The starting design is a nanobody (VHH) modelled against a largely helical target, an HTH araC/xylS-type domain-containing protein from Pseudomonadota.

Target sequence: MSRREFQRVRDYCYAHLGQPLSLQTLATLCGLSRFQFLRRFQQHTGMTPHAWLKRLRLEQACRLLSRPEYSVAQVAAEVGFYDQSHFSRAFRQAFAVAPSAW

Starting nanobody: QVQLVESGGGLVQPGGSLRLSCAASGFTLSKFLMYWVRQAPGKGPEWLSHMWPDDGSIKYTDSVKGRFTISRDNAKNTLYLQMNSLKPDDTAVYYCVAINFSGPRFNYWGQGTQVTVSS

Co-folded model of the target and the binder:
């Protein structure tokens, strides 16, 4: 996977974080099958697309939580978590603190 | 090999000051989200302050705002926490944490440095 192909995937994911993002959609952006994309993505990043996407959502969540106009529930929805409970658990596992404390 | 080493903790009287250092090796500190966390005995971890890698944006938790200052020295690859007007409630182990959103290992923790505020 080239640096430019990876950047294209990253930019697409950033623009669509609040929506379901399928492996097929990401593979299509690179002109690859799902299996080829999974393999090449793991070779490039060291992690699965699912794990990588979760980190991207958590990164954006940190940025939104720094802004006073966003509630924890709004951030969870904005970055594509199923609900606030799943978001809060993932956030605590990653950062060791609750999102409300951020 | 990525490593974070905190220093500068110790015993201090209420109203005193300490400066904590977090020396980073194996990575460029300014490219990571950096933050300070403390853990008092019998309590969960408490986020204190963070600094973003890109524009260096900073935020503080309310309990330390105005008393603590996060900063970094890119030439020394070191993060700092200047702690003024210390209170007994500030007694804790203080950790620096580096977050790598893009790499295979998400976070890196230092070993912590003990800060004790008592008469």
């Amino acid at each position: 996977m080239s640096r430019r192909e990876f950047q294209r995937v990253r930019d697409y994911c950033y623009a669509h974080l609040g929506q379901p993002l399928s492996l097929q959609t990401l593979a299509t952006l690179c002109g690859l099958s799902r299996f080829q994309f999974l393999r090449r993505f793991q070779q490039h990043t060291g992690m699965t697309p699912h794990a990588w996407l979760k980190r991207l959502r958590l990164e954006q969540a940190c940025r939104l939580l720094s802004r006073p106009e966003y509630s924890v529930a709004q951030v969870a929805a904005e970055v594509g978590f199923y609900d606030q409970s799943h978001f809060s658990r993932a956030f605590r596992q990653a950062f060791a603190v609750a999102p409300s404390a951020w | 090999q990525v490593q974070l080493v905190e220093s500068g903790g110790g015993l201090v009287q209420p109203g005193g000051s300490l400066r904590l250092s977090c020396a980073a090796s194996g990575f460029t500190l300014s490219k990571f989200l950096m933050y300070w966390v403390r853990q008092a005995p019998g309590k969960g971890p408490e986020w204190l302050s963070h600094m973003w890698p890109d524009d260096g944006s900073i935020k503080y938790t309310d309990s330390v705002k105005g008393r603590f200052t996060i900063s970094r020295d890119n030439a020394k690859n070191t993060l700092y926490l200047q702690m003024n007007s210390l209170k007994p409630d500030d007694t804790a182990v203080y950790y620096c944490v580096a977050i790598n959103f893009s790499g295979p290992r998400f976070n890196y923790w230092g070993q912590g440095t003990q800060v004790t505020v008592s008469s």

Structures and outcomes alike are computed, not measured by experiment. Residues are numbered sequentially along each chain, with no antibody numbering scheme.

The nanobody's Leu33, Tyr35, Trp47, His50 and Lys59 gather around the target's last residue, Trp102. In CDR2, the binder's Trp52 lies against the target's Glu59, Cys62 and Arg63, and the binder's Asp54 forms a salt bridge with that arginine. CDR3 brings Ile99, Phe101 and Phe106 to the target's Phe95, while the loop's backbone hydrogen-bonds to the target's Arg55. Framework residues Pro45 and Trp109 rest on the target's Ala96.

We begin with K59F, and the complex is predicted to bind far less tightly than the starting one. The binder's Lys59 lies along the target's Ser66 and Trp102 and hydrogen-bonds to the Trp102 backbone. The variant cannot be placed with confidence, so we can only infer the cause: a phenyl ring has no way to donate that bond.

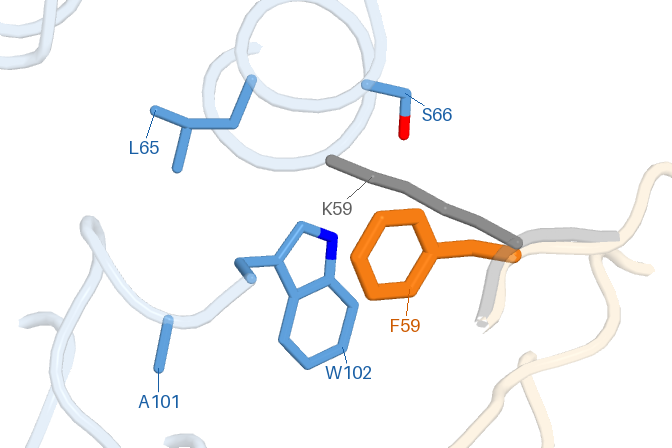
K59F overlaid on the earlier pose near target Leu65, Ser66, Ala101 and Trp102, with the old side chain gray, the new one orange and target residues blue. The close-ups each come from a single predicted structure, whose polar contacts are dashed; some don't hold up in repeat predictions, and the text doesn't count them.

The next round combines I99A, N100H and F101L, and predicted affinity worsens sharply. Originally, the binder's Ile99 and Phe101 both meet the target's Phe95, Phe101 also reaches the target's Glu59, and Asn100 grazes its Arg55. No reliable pose emerges. Shrinking two hydrophobic side chains may leave Phe95 poorly covered, but no single mutation can be blamed.

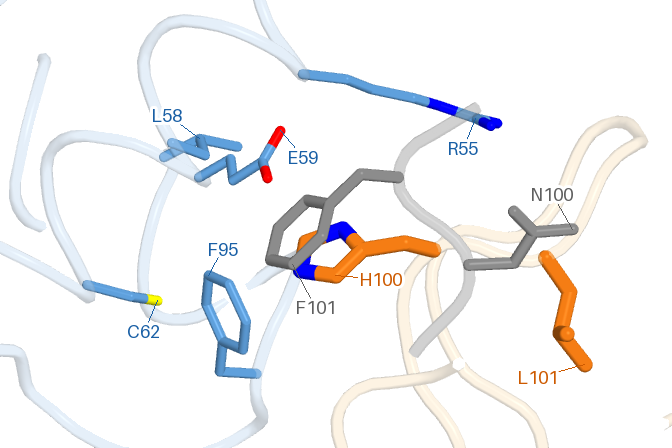
F101L and N100H overlaid on the earlier pose, near target Arg55, Leu58, Glu59, Cys62 and Phe95.

After F106V, computed affinity is greatly reduced. The binder's Phe106 spans the target's Arg55, Ala94 and Phe95. Valine is short and branches close to the backbone, so it probably cannot reach across this patch, although the variant's placement is too uncertain to show that.

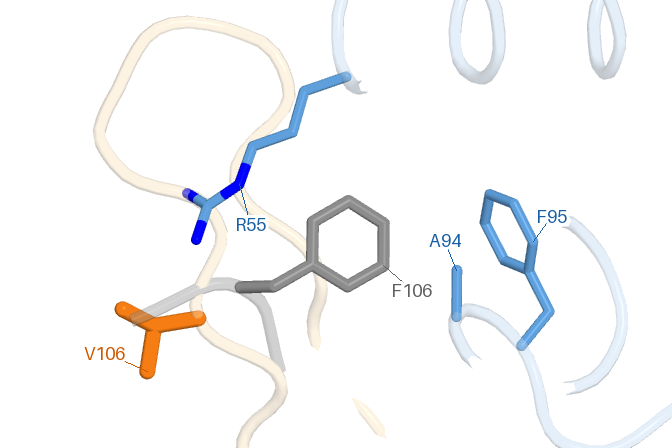
F106V overlaid on the earlier pose, beside target Arg55, Ala94 and Phe95.

For the H50I variant, the predicted strength of binding shrinks a great deal. The binder's His50 rests against the target's Trp102, and with isoleucine the model finds no dependable arrangement. A flat, polar ring may suit this spot better than a branched hydrocarbon.

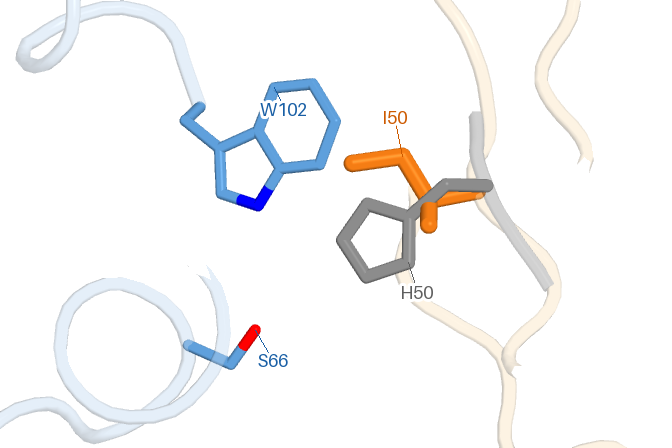
H50I overlaid on the earlier pose, beside target Ser66 and Trp102.

The R105Q variant's modelled grip is about as tight as before. Arginine and glutamine at this CDR3 position both merely brush the target's Arg55, so the positive charge seems to matter little. The starting design remains the best design so far.

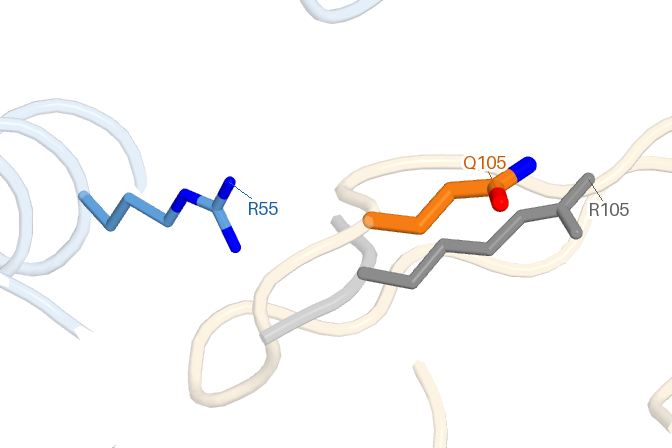
R105Q with target Arg55.

Introducing I99M into the binder decreases its predicted affinity. Ile99 sits against the target's Phe95, whereas methionine's contacts cannot be assigned reliably. Both are hydrophobic, so shape is the likelier issue, with a long, flexible chain fitting less well than a compact, branched one.

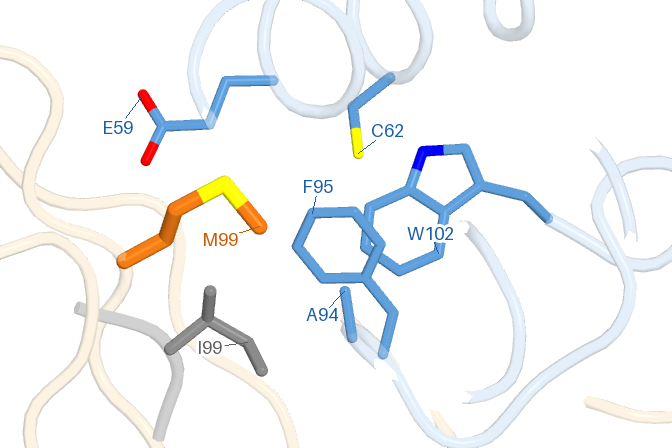
I99M amid target Glu59, Cys62, Ala94, Phe95 and Trp102.

With H50V, the complex is expected to bind less tightly than the best design so far. The histidine ring is again taken away from the target's Trp102, and the pose again becomes uncertain. The penalty is milder than with isoleucine, but both results suggest that branched aliphatic residues substitute poorly here.

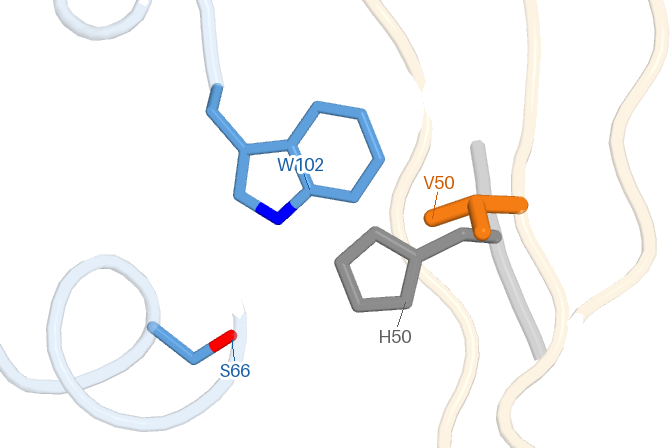
H50V beside target Ser66 and Trp102.

Next comes K59G, and computed affinity is much worse. Glycine removes the whole side chain that lay against the target's Ser66 and bonded to its Trp102 backbone, and no trustworthy pose results. Since both a bulky ring and an absent side chain fare badly, lysine's combination of reach and a hydrogen-bonding tip probably matters.

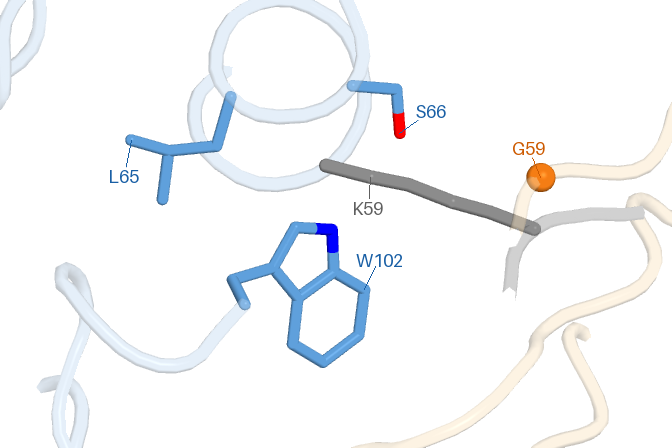
K59G overlaid on the earlier pose, near target Leu65, Ser66 and Trp102.

Predicted affinity after S102E is essentially unchanged. The binder's Ser102 only skims the target's Thr45 and Met47. Glutamate forms a salt bridge with the target's Arg10, and the binder's Asn100 gains a backbone hydrogen bond to the target's Arg55. The cost of taking a charge out of water may offset these gains. The mutation is not kept.

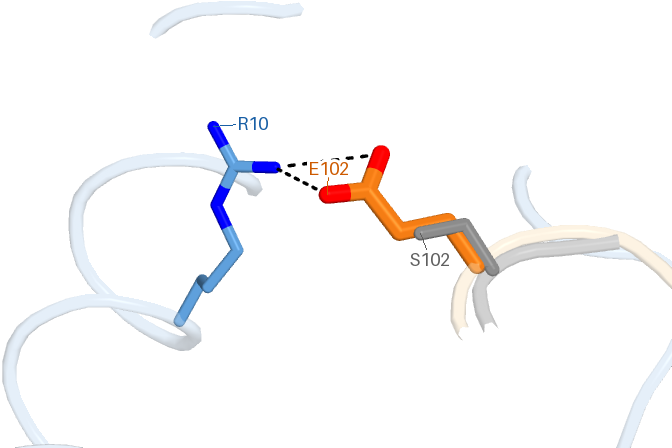
S102E with target Arg10.

For S57A, the computed strength of binding persists at about the same level. Neither residue at this CDR2 position makes lasting contact with the target. Elsewhere, the binder's Pro45 loses touch with the target's Ala96 at no evident cost, and we stay with the starting design.

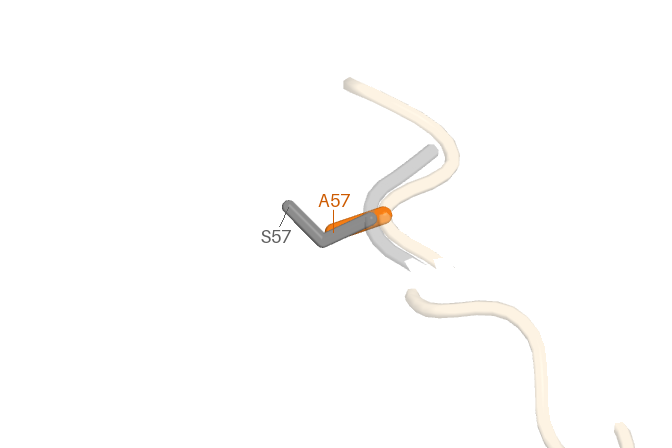
S57A, with no target residue close enough to draw.

With W52F, D55G and F106L together, the predicted grip is about the same as before. The binder's Phe52 keeps the target's Cys62 and Arg63 but loses its Glu59, and the binder's Leu106 keeps the target's Arg55 and Ala94 but loses its Phe95. Binder position 55 stays clear of the target, while His50 gains a hydrogen bond to the target's Ser66. Leucine, longer than valine, thus seems tolerable at 106, at least in this combination. The set is not adopted.

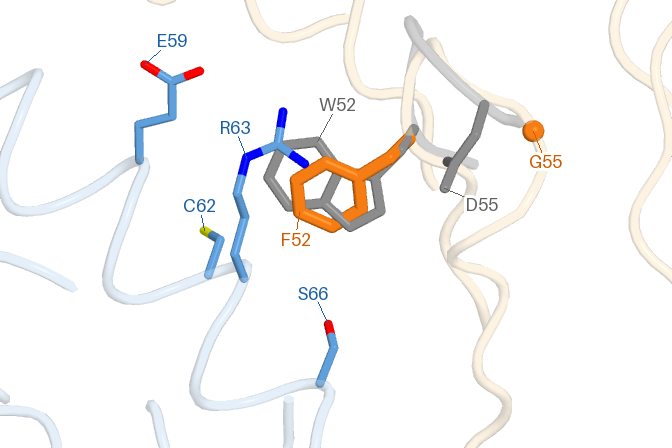
W52F and D55G near target Glu59, Cys62, Arg63 and Ser66.

Introducing L33R, Y35F and D54S lowers the predicted affinity. The set puts a charge where the binder's Leu33 meets the target's Trp102, removes the Tyr35 hydroxyl that bonds to the target's Phe95 backbone, and gives up the salt bridge to the target's Arg63. The variant has no well-defined placement, and we cannot apportion the loss.

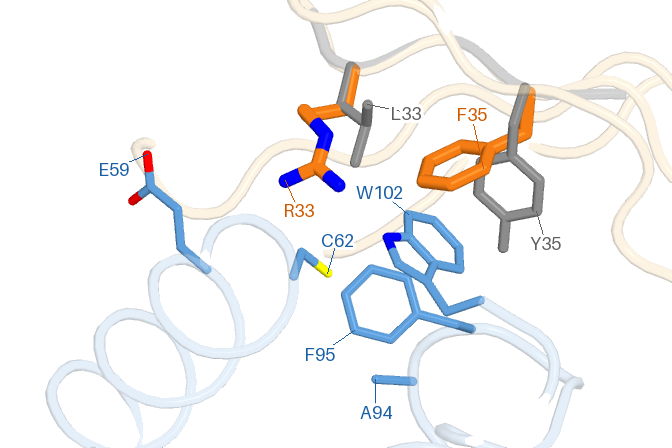
L33R and Y35F overlaid on the earlier pose, near target Glu59, Cys62, Ala94, Phe95 and Trp102.

The complex carrying S57N, S102L and G103V is predicted to bind more tightly than the best design so far. Where serine made only glancing contact, the binder's Leu102 nestles against the target's Trp52, Arg55 and Leu56, a plausible home for a hydrophobic side chain. Val103 retains glycine's backbone hydrogen bond to the target's Arg55, and Asn57 stays out of contact.

The binder's Phe101 also gains a backbone hydrogen bond to that arginine and reaches the target's Leu58 and Cys62, while framework Trp109 leaves the target's Ala96. CDR3 appears better seated, though this round cannot separate the mutations' effects. All three are carried forward.

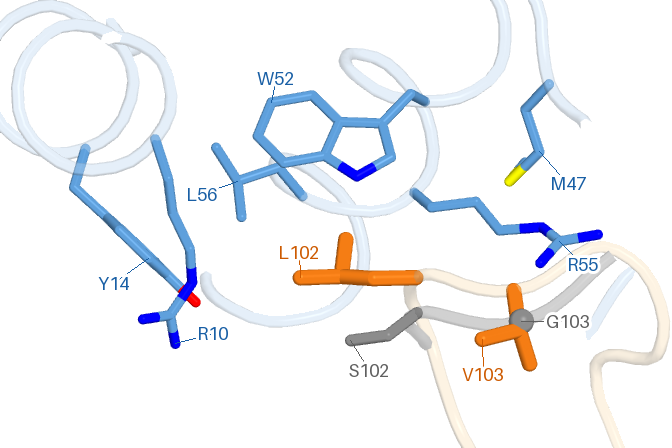
S102L and G103V among target Arg10, Tyr14, Met47, Trp52, Arg55 and Leu56.

We then make Y35N, and predicted affinity improves greatly. The binder's Tyr35 was pressed against the target's Phe95 and Trp102, whereas asparagine only brushes Trp102. The binder's Leu102 also loses contact with the target's Arg55. These losses do not explain the gain; perhaps a smaller residue lets its neighbors settle more comfortably. Y35N joins the best design so far.

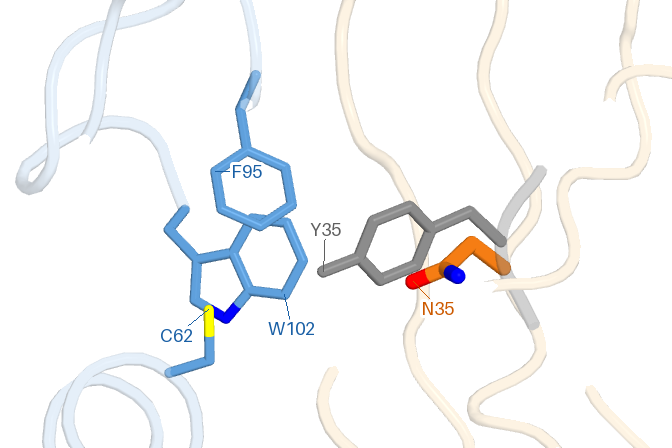
Y35N near target Cys62, Phe95 and Trp102.

Computed affinity after F32L is improved. Neither side chain at this CDR1 position contacts the target consistently, but the binder's Leu102 regains the target's Arg55. The effect is presumably indirect, perhaps through how CDR1 supports CDR3. This mutation is kept too.

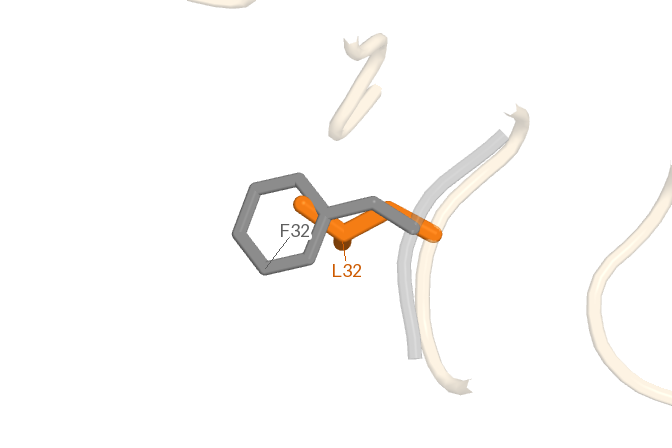
F32L, with no target residue near enough to show.

For the variant with W52F, I99V and L102R, the modelled strength of binding holds roughly steady. The binder's Phe52 trades the target's Glu59 for its Ser66 and Trp102, and Val99, like isoleucine in this background, only grazes the target's Phe95. The binder's Arg102 exchanges leucine's packing for a hydrogen bond to the target's Tyr14 and a salt bridge with its Glu59.

Elsewhere, the binder's Lys59 adds contact with the target's Leu65 and Trp102, and Phe101 with the target's Arg55. Gains and losses appear to balance, and the set is left behind.

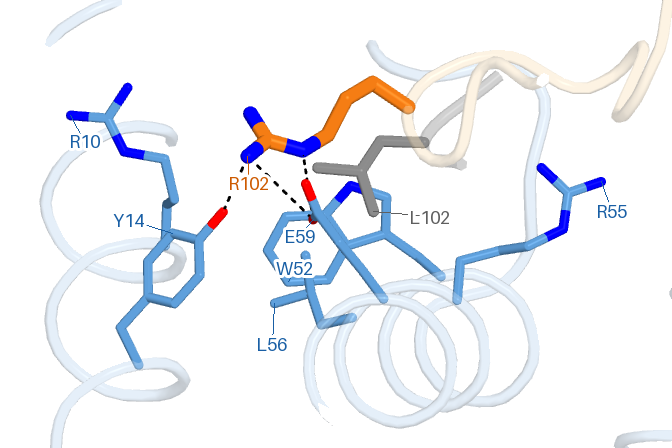
L102R among target Arg10, Tyr14, Trp52, Arg55, Leu56 and Glu59.

The F101R variant's predicted grip is far looser than before. The binder's Phe101 fits among the target's Leu58, Glu59, Cys62 and Phe95, with its backbone bonded to the target's Arg55. Arginine yields no credible pose. Despite the nearby glutamate, this site probably needs a large nonpolar ring.

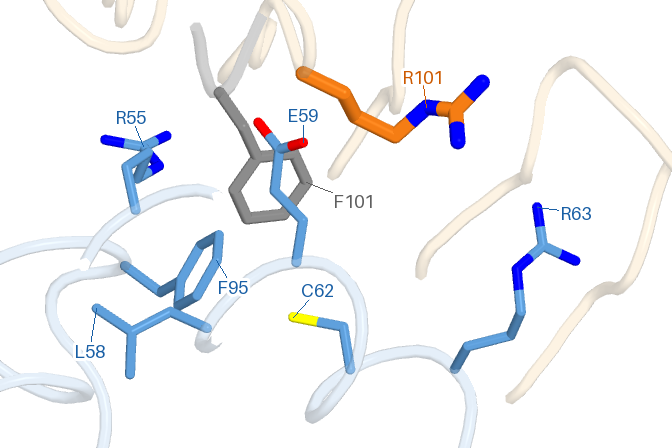
F101R amid target Arg55, Leu58, Glu59, Cys62, Arg63 and Phe95.

Introducing L102S decreases the expected affinity. The restored serine only skims the target's Met47 and Trp52, giving up leucine's fit against Trp52, Arg55 and Leu56, and the binder's Phe101 loses the target's Cys62. This reversion isolates position 102 and shows that leucine itself contributes to the prediction, so it stays.

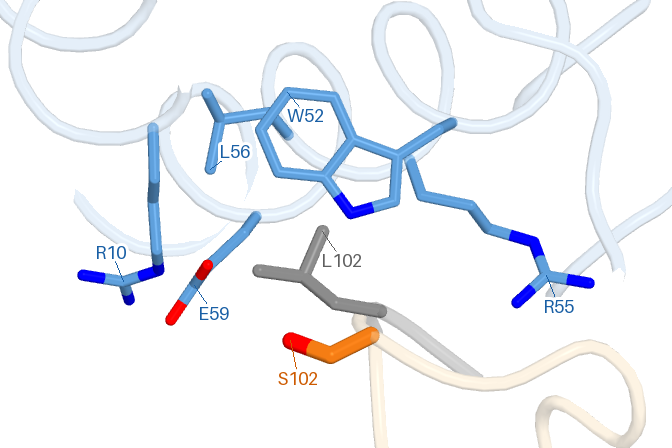
L102S near target Arg10, Trp52, Arg55, Leu56 and Glu59.

The best design overall carries F32L, Y35N, S57N, S102L and G103V. It is predicted to bind far better than the start, and its interface is modelled with confidence.

Final nanobody: QVQLVESGGGLVQPGGSLRLSCAASGFTLSKLLMNWVRQAPGKGPEWLSHMWPDDGNIKYTDSVKGRFTISRDNAKNTLYLQMNSLKPDDTAVYYCVAINFLVPRFNYWGQGTQVTVSS

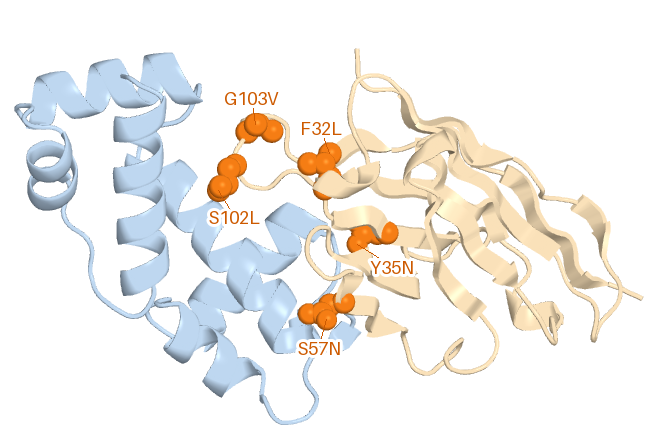
The whole final complex, with the target pale blue, the binder pale orange and side chains that differ from the start as orange spheres.

What does this target want from a binder? The predictions favor a CDR3 with an aromatic Phe101 against the target's Leu58, Cys62 and Phe95, a sizeable hydrophobe such as Phe106 over its Ala94 and Phe95, and backbone hydrogen bonds from binder positions 101, 103 and 104 to its Arg55. At binder position 102 they favor leucine over serine, though arginine, with polar partners of its own, is tolerated alongside other changes.

Around the target's Trp102, they favor keeping the binder's His50 ring and hydrogen-bonding Lys59. The binder's Leu33 and Trp47 also line this site, and in the final model Trp47 bonds to the target's Phe95 backbone. An aromatic residue at binder position 52 and the Asp54 salt bridge engage the target's Arg63, although none of these supporting positions is varied alone. In CDR1, the smaller Asn35 and Leu32 are preferred to the original rings.

The predictions argue against branched aliphatic residues at binder position 50, phenylalanine or glycine at 59, methionine at 99, arginine at 101 and valine at 106. They favor a well-fitted hydrophobic surface held by backbone hydrogen bonds, and an added salt bridge does not by itself promise a gain.